# Nanobody mutants against an HTH hxlR-type domain-containing protein

The target is an HTH hxlR-type domain-containing protein.

Target sequence: MSNYATSNLLGQVLSNECPSREILEHLTTKWSVLVLRCLSDGIHRFSELRQRIDGVSEKMLAQTLKVLEKDGFLIRTVYPVVPPKVEYQLTILGSQAAEKLNHLIGWIERNLPEIMENKQRAAPLL

Starting nanobody, numbered sequentially rather than by an antibody scheme: EVQLVESGGGLVQPGRSLTLSCAASGFILSDYDTGWYRQAPGKQRELVAAIEGGIPNYADSVKGRFTISRDNAKNSIYLQMNSLRPEDTALYYCARWHEILGVKIFVWGQGTQVTVSS

Every structure and every change in binding described here is computed, not measured.

## 1. p.Ile105Trp

With p.Ile105Trp in the binder, is binding tightened or loosened? Greatly loosened, by the look of the prediction.

In the starting design, the first incumbent, this CDR3 isoleucine rests against target Leu34, Cys38 and Ile53. The mutant cannot be placed reliably on the target, perhaps because the indole is too bulky for that hydrophobic patch.

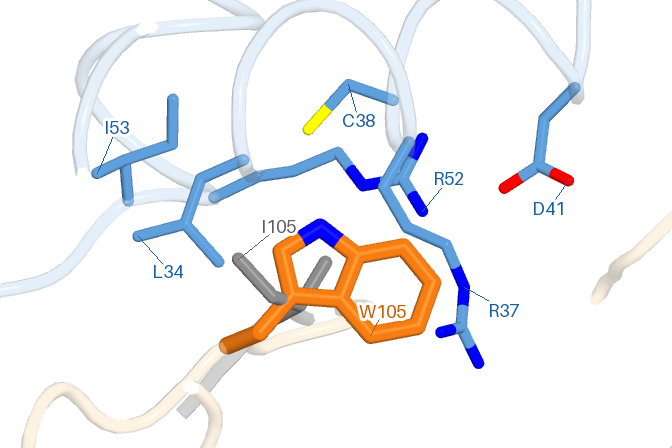
Binder p.Ile105Trp, old side chain gray and new orange, with target Leu34, Arg37, Cys38, Asp41, Arg52 and Ile53 in blue. These views use one predicted model apiece and draw its polar contacts as dashes; some don't hold up in repeat predictions, and the text doesn't count them.

## 2. p.Leu101Val

After p.Leu101Val, does the binder hold the target more or less avidly? Far less avidly, the prediction suggests.

Leu101 in CDR3 touches the target's Lys30, Val33 and Ile105. Valine is shorter and may fail to reach these helical residues, though the mutant gives no dependable complex to inspect.

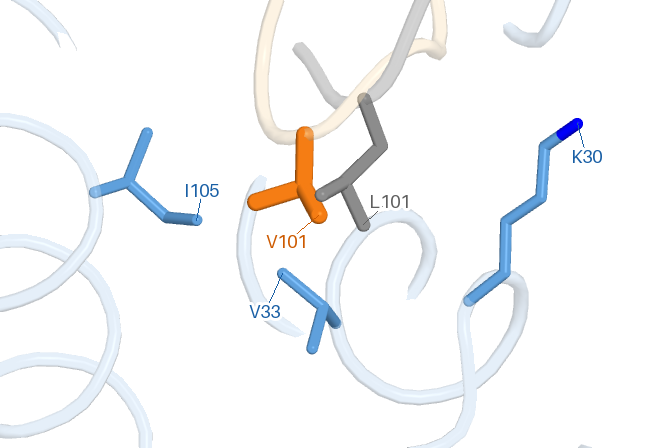
p.Leu101Val laid onto the incumbent's pose, with target Lys30, Val33 and Ile105.

## 3. p.Lys104Ala

Is p.Lys104Ala bad news for binding? Yes, it is predicted to be very bad news.

Lys104 in CDR3 forms a backbone-to-backbone hydrogen bond with target Asp54. Alanine could make the same bond, so this contact does not explain why the mutant lacks a convincing fit.

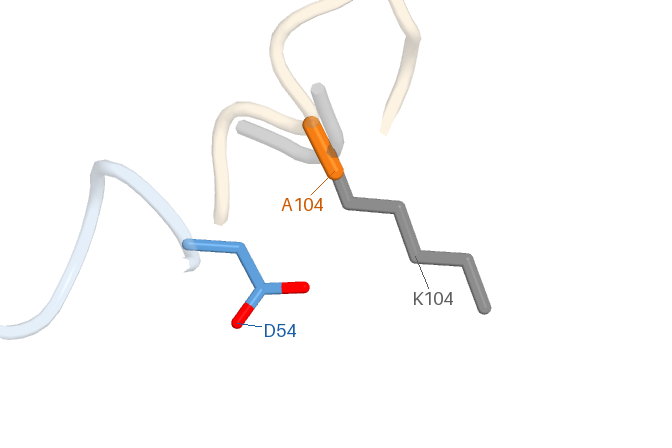
p.Lys104Ala overlaid on the incumbent's pose, beside target Asp54.

## 4. p.Ile105Tyr

Does p.Ile105Tyr help, hurt or make no difference? It hurts predicted binding badly.

As with tryptophan, no trustworthy arrangement emerges. The two results suggest that the space beside target Leu34, Cys38 and Ile53 cannot take a large aromatic ring.

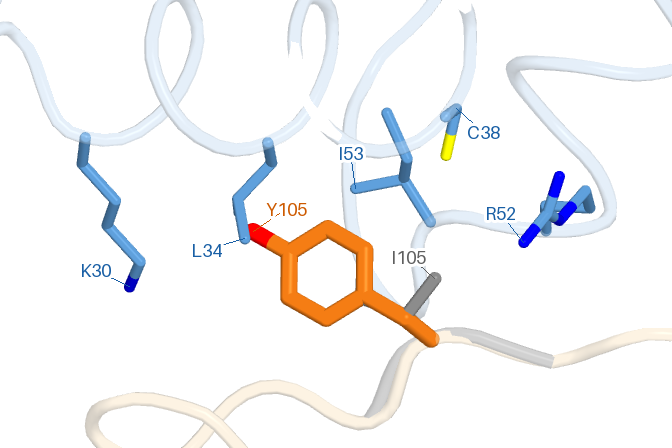
p.Ile105Tyr laid onto the incumbent's pose, with target Lys30, Leu34, Cys38, Arg52 and Ile53.

## 5. p.Lys104Ile

Suppose p.Lys104Ile is introduced: what happens to binding? It is expected to weaken sharply.

The mutant's placement is uncertain, and so is the backbone bond to target Asp54. Since alanine and isoleucine both fail, lysine's charge or its effect on loop shape may matter.

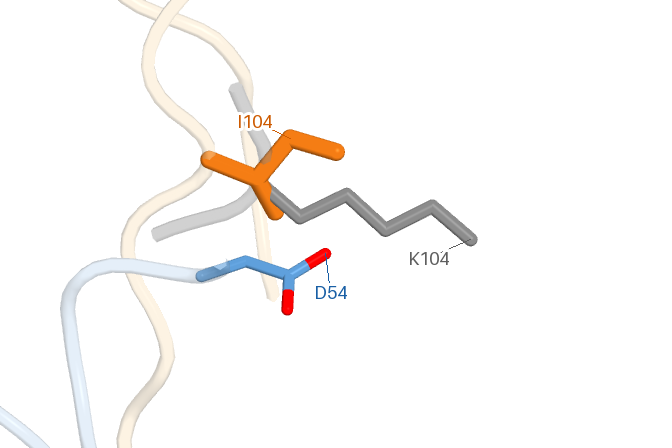
p.Lys104Ile overlaid on the incumbent's pose, beside target Asp54.

## 6. p.Arg96Tyr

Is there any binding penalty from p.Arg96Tyr? None; the prediction is a bonus, and this mutant becomes the incumbent.

Arg96 in CDR3 forms a salt bridge with target Asp41 but also lies near the positive charges of target Arg37 and Arg52. Tyr96 makes no lasting contact with the target, and binder Val103 loses touch with target Ile53. The gain plausibly comes from relieving repulsion, which may cost more than the salt bridge repays.

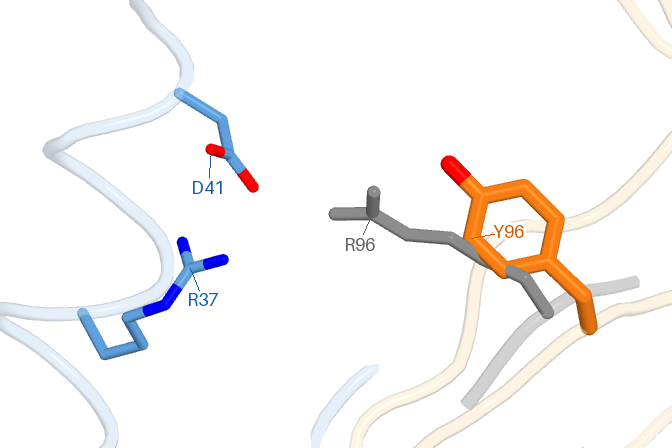
p.Arg96Tyr with target Arg37 and Asp41.

## 7. p.Lys104Arg + p.Phe106Tyr

Does p.Lys104Arg + p.Phe106Tyr tighten or loosen binding? It loosens modelled binding severely.

In the incumbent, Lys104 bonds to target Asp54, while Phe106, also in CDR3, hydrogen-bonds through its backbone to target Arg52 and leans on Arg52 and Asp54. Both mutations are conservative, yet no reliable complex results, and neither can be blamed alone.

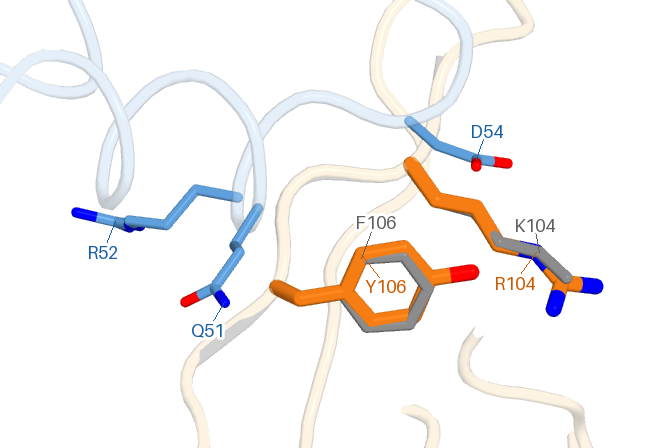
p.Lys104Arg + p.Phe106Tyr laid onto the incumbent's pose, with target Gln51, Arg52 and Asp54.

## 8. p.Lys104Val + p.Phe106Trp

After p.Lys104Val + p.Phe106Trp, does the nanobody bind more or less avidly? Much less avidly, as computed.

The mutant finds no clear seat on the target. A branched valine or a larger ring might disturb the backbone pairing with target Arg52 and Asp54, but their effects cannot be separated.

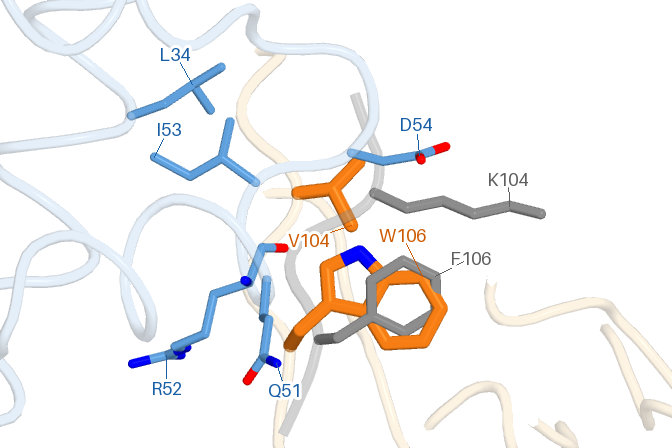
p.Lys104Val + p.Phe106Trp overlaid on the incumbent's pose, with target Leu34, Gln51, Arg52, Ile53 and Asp54.

## 9. p.Val103Glu + p.Lys104Arg

Does p.Val103Glu + p.Lys104Arg spell bad news for binding? Yes, a large loss is predicted.

The incumbent's CDR3 Val103 lies against target Lys30, Leu34 and Asp54. Glutamate would put a negative charge beside that leucine and aspartate, a likely mismatch. However, the mutant's geometry is uncertain, and binder Arg104 may contribute.

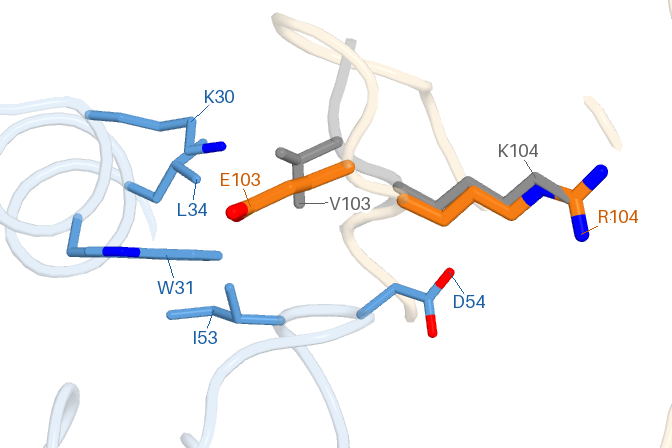
p.Val103Glu + p.Lys104Arg laid onto the incumbent's pose, with target Lys30, Trp31, Leu34, Ile53 and Asp54.

## 10. p.Ile100Val

How does p.Ile100Val rate: helpful, harmful or neutral? Very harmful to predicted binding.

Ile100 in CDR3 meets target Leu34 and Arg37, whereas valine keeps only Leu34. The binder also shifts: its Leu101 parts from target Ile105, and its own Ile105 from target Ile53. One missing methyl group seems to unsettle packing along the loop.

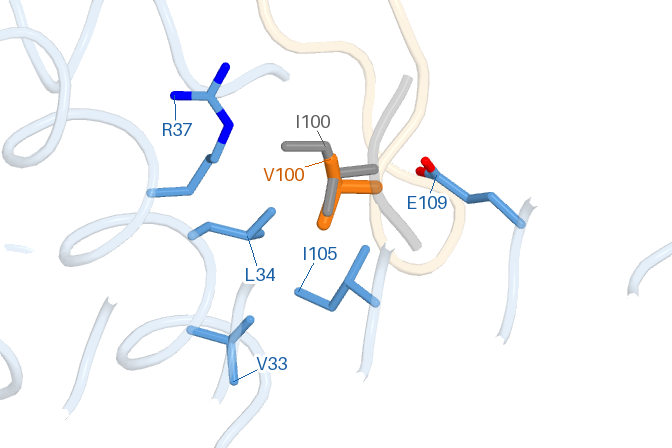
p.Ile100Val with target Val33, Leu34, Arg37, Ile105 and Glu109.

## 11. p.Val103Lys + p.Phe106Lys

Suppose the binder carries p.Val103Lys + p.Phe106Lys: what becomes of binding? It is predicted to weaken greatly.

Two hydrophobic side chains turn positive, one beside target Lys30 and the other beside target Arg52. Repulsion and lost packing are both plausible, but there is no credible bound structure to check.

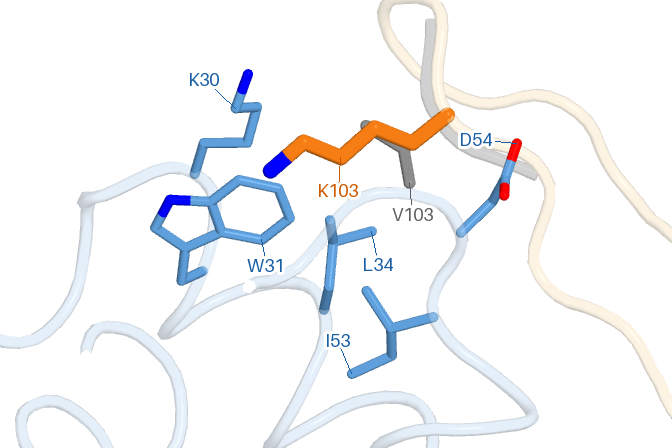
p.Val103Lys overlaid on the incumbent's pose, with target Lys30, Trp31, Leu34, Ile53 and Asp54.

## 12. p.Glu99Ile + p.Ile105Leu

Any binding penalty from p.Glu99Ile + p.Ile105Leu? None; computed binding improves, and both mutations join p.Arg96Tyr in the incumbent.

CDR3 position 99 only grazes target Glu109, before and after. Binder Leu105 keeps isoleucine's contacts with target Leu34, Cys38 and Ile53 and adds Arg37 and Arg52. Binder Val103 gains target Trp31, while binder Ile100 loses target Arg37. Leucine's shape may fill the patch better, and removing a negative charge near Glu109 may also help; neither mutation is tested alone.

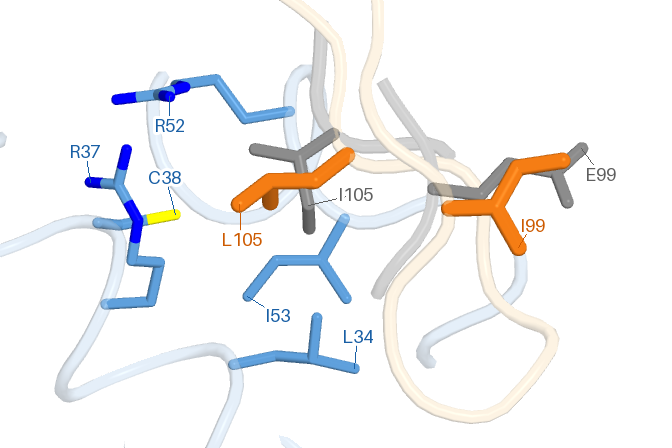
p.Glu99Ile + p.Ile105Leu with target Leu34, Arg37, Cys38, Arg52 and Ile53.

## 13. p.Leu105Gln

With p.Leu105Gln, is binding tighter or looser? Far looser, according to the prediction.

Glutamine is close to leucine in size, but would bring a polar amide among target Leu34, Cys38 and Ile53. The mutant has no well-defined placement, which suggests that this site needs nonpolar character as well as fit.

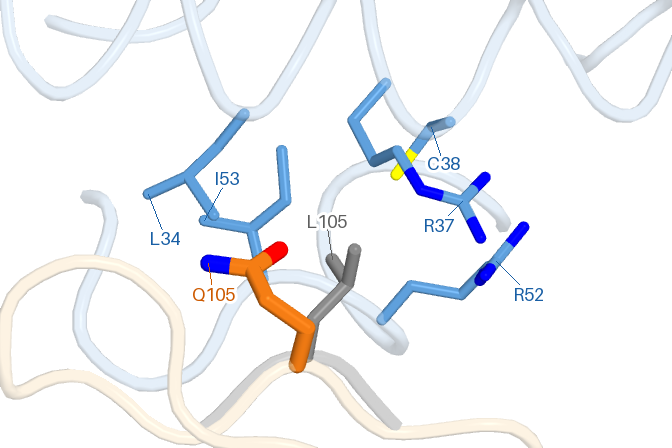
p.Leu105Gln laid onto the incumbent's pose, with target Leu34, Arg37, Cys38, Arg52 and Ile53.

## 14. p.Ile99Asn + p.Ile100His

After p.Ile99Asn + p.Ile100His, is the target bound more or less avidly? Much less avidly, as modelled.

Binder Ile99 only brushes target Glu109, whereas Ile100 sits on target Leu34. A polar ring at 100 is therefore the likelier culprit, but the mutations come together and leave the complex unresolved.

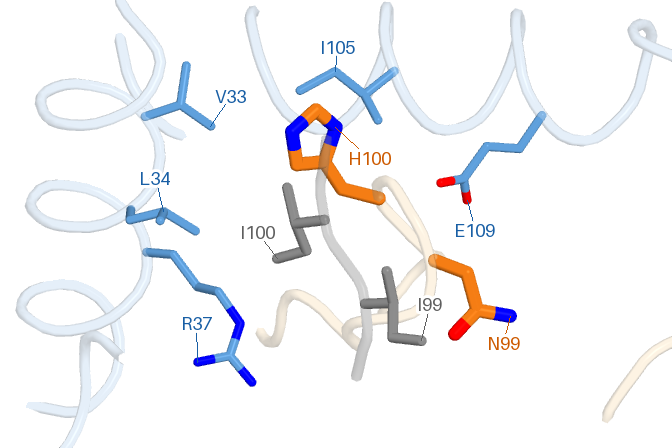
p.Ile99Asn + p.Ile100His with target Val33, Leu34, Arg37, Ile105 and Glu109.

## 15. p.Val103Ile + p.Leu105Glu

Is p.Val103Ile + p.Leu105Glu bad news for binding? Yes, predicted binding falls steeply, and the incumbent stays.

No dependable fit emerges. Burying a charge at binder position 105 is probably costly, in keeping with the glutamine result. Binder Ile103 might also crowd target Lys30, Trp31, Leu34 and Asp54, which valine already touches.

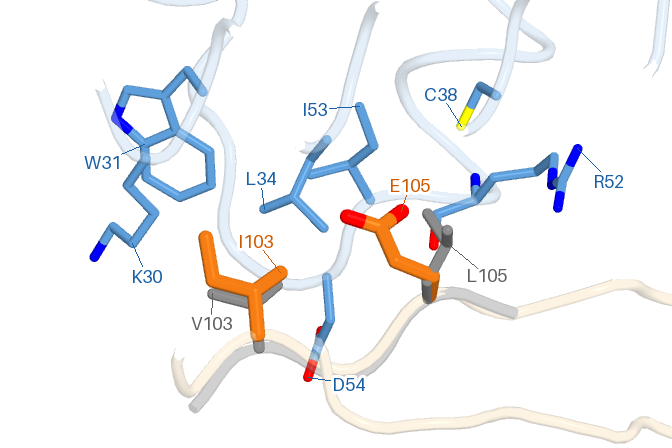
p.Val103Ile + p.Leu105Glu overlaid on the incumbent's pose, with target Lys30, Trp31, Leu34, Cys38, Arg52, Ile53 and Asp54.

## The final design and what the target wants

The best design carries p.Arg96Tyr + p.Glu99Ile + p.Ile105Leu. It is predicted to bind far better than the start, with moderate confidence in its modelled interface.

Final sequence: EVQLVESGGGLVQPGRSLTLSCAASGFILSDYDTGWYRQAPGKQRELVAAIEGGIPNYADSVKGRFTISRDNAKNSIYLQMNSLRPEDTALYYCAYWHIILGVKLFVWGQGTQVTVSS

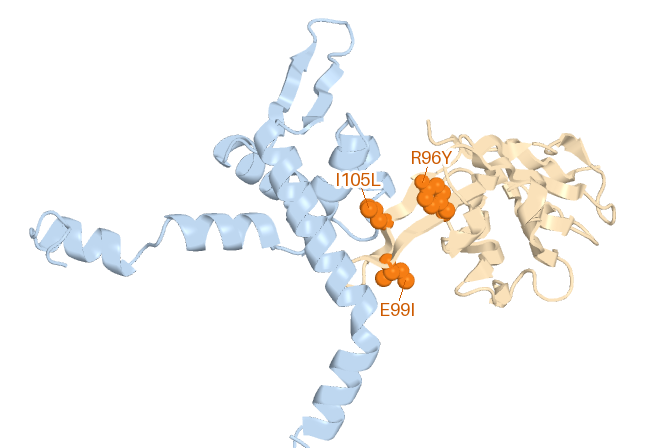
The final complex, target pale blue and binder pale orange, with side chains that differ from the start as orange spheres.

The predictions favor a CDR3 that lays aliphatic side chains on the target's helical surface around Leu34: binder Ile100, Leu101, Val103 and Leu105. Shortening 100 or 101 to valine is disfavored, as is a large aromatic or polar residue at 105. Val103 changes only alongside other mutations, so its needs are less certain.

Binder Lys104 and Phe106 pair their backbones with the target at Asp54 and Arg52, while framework Trp108, never varied, touches target Gln51 and hydrogen-bonds to its backbone. The predictions favor keeping lysine at 104 and, on the evidence of double mutants only, phenylalanine at 106. They also favor neutral tyrosine over arginine at binder position 96, suggesting that positive charge is best kept away from target Arg37 and Arg52.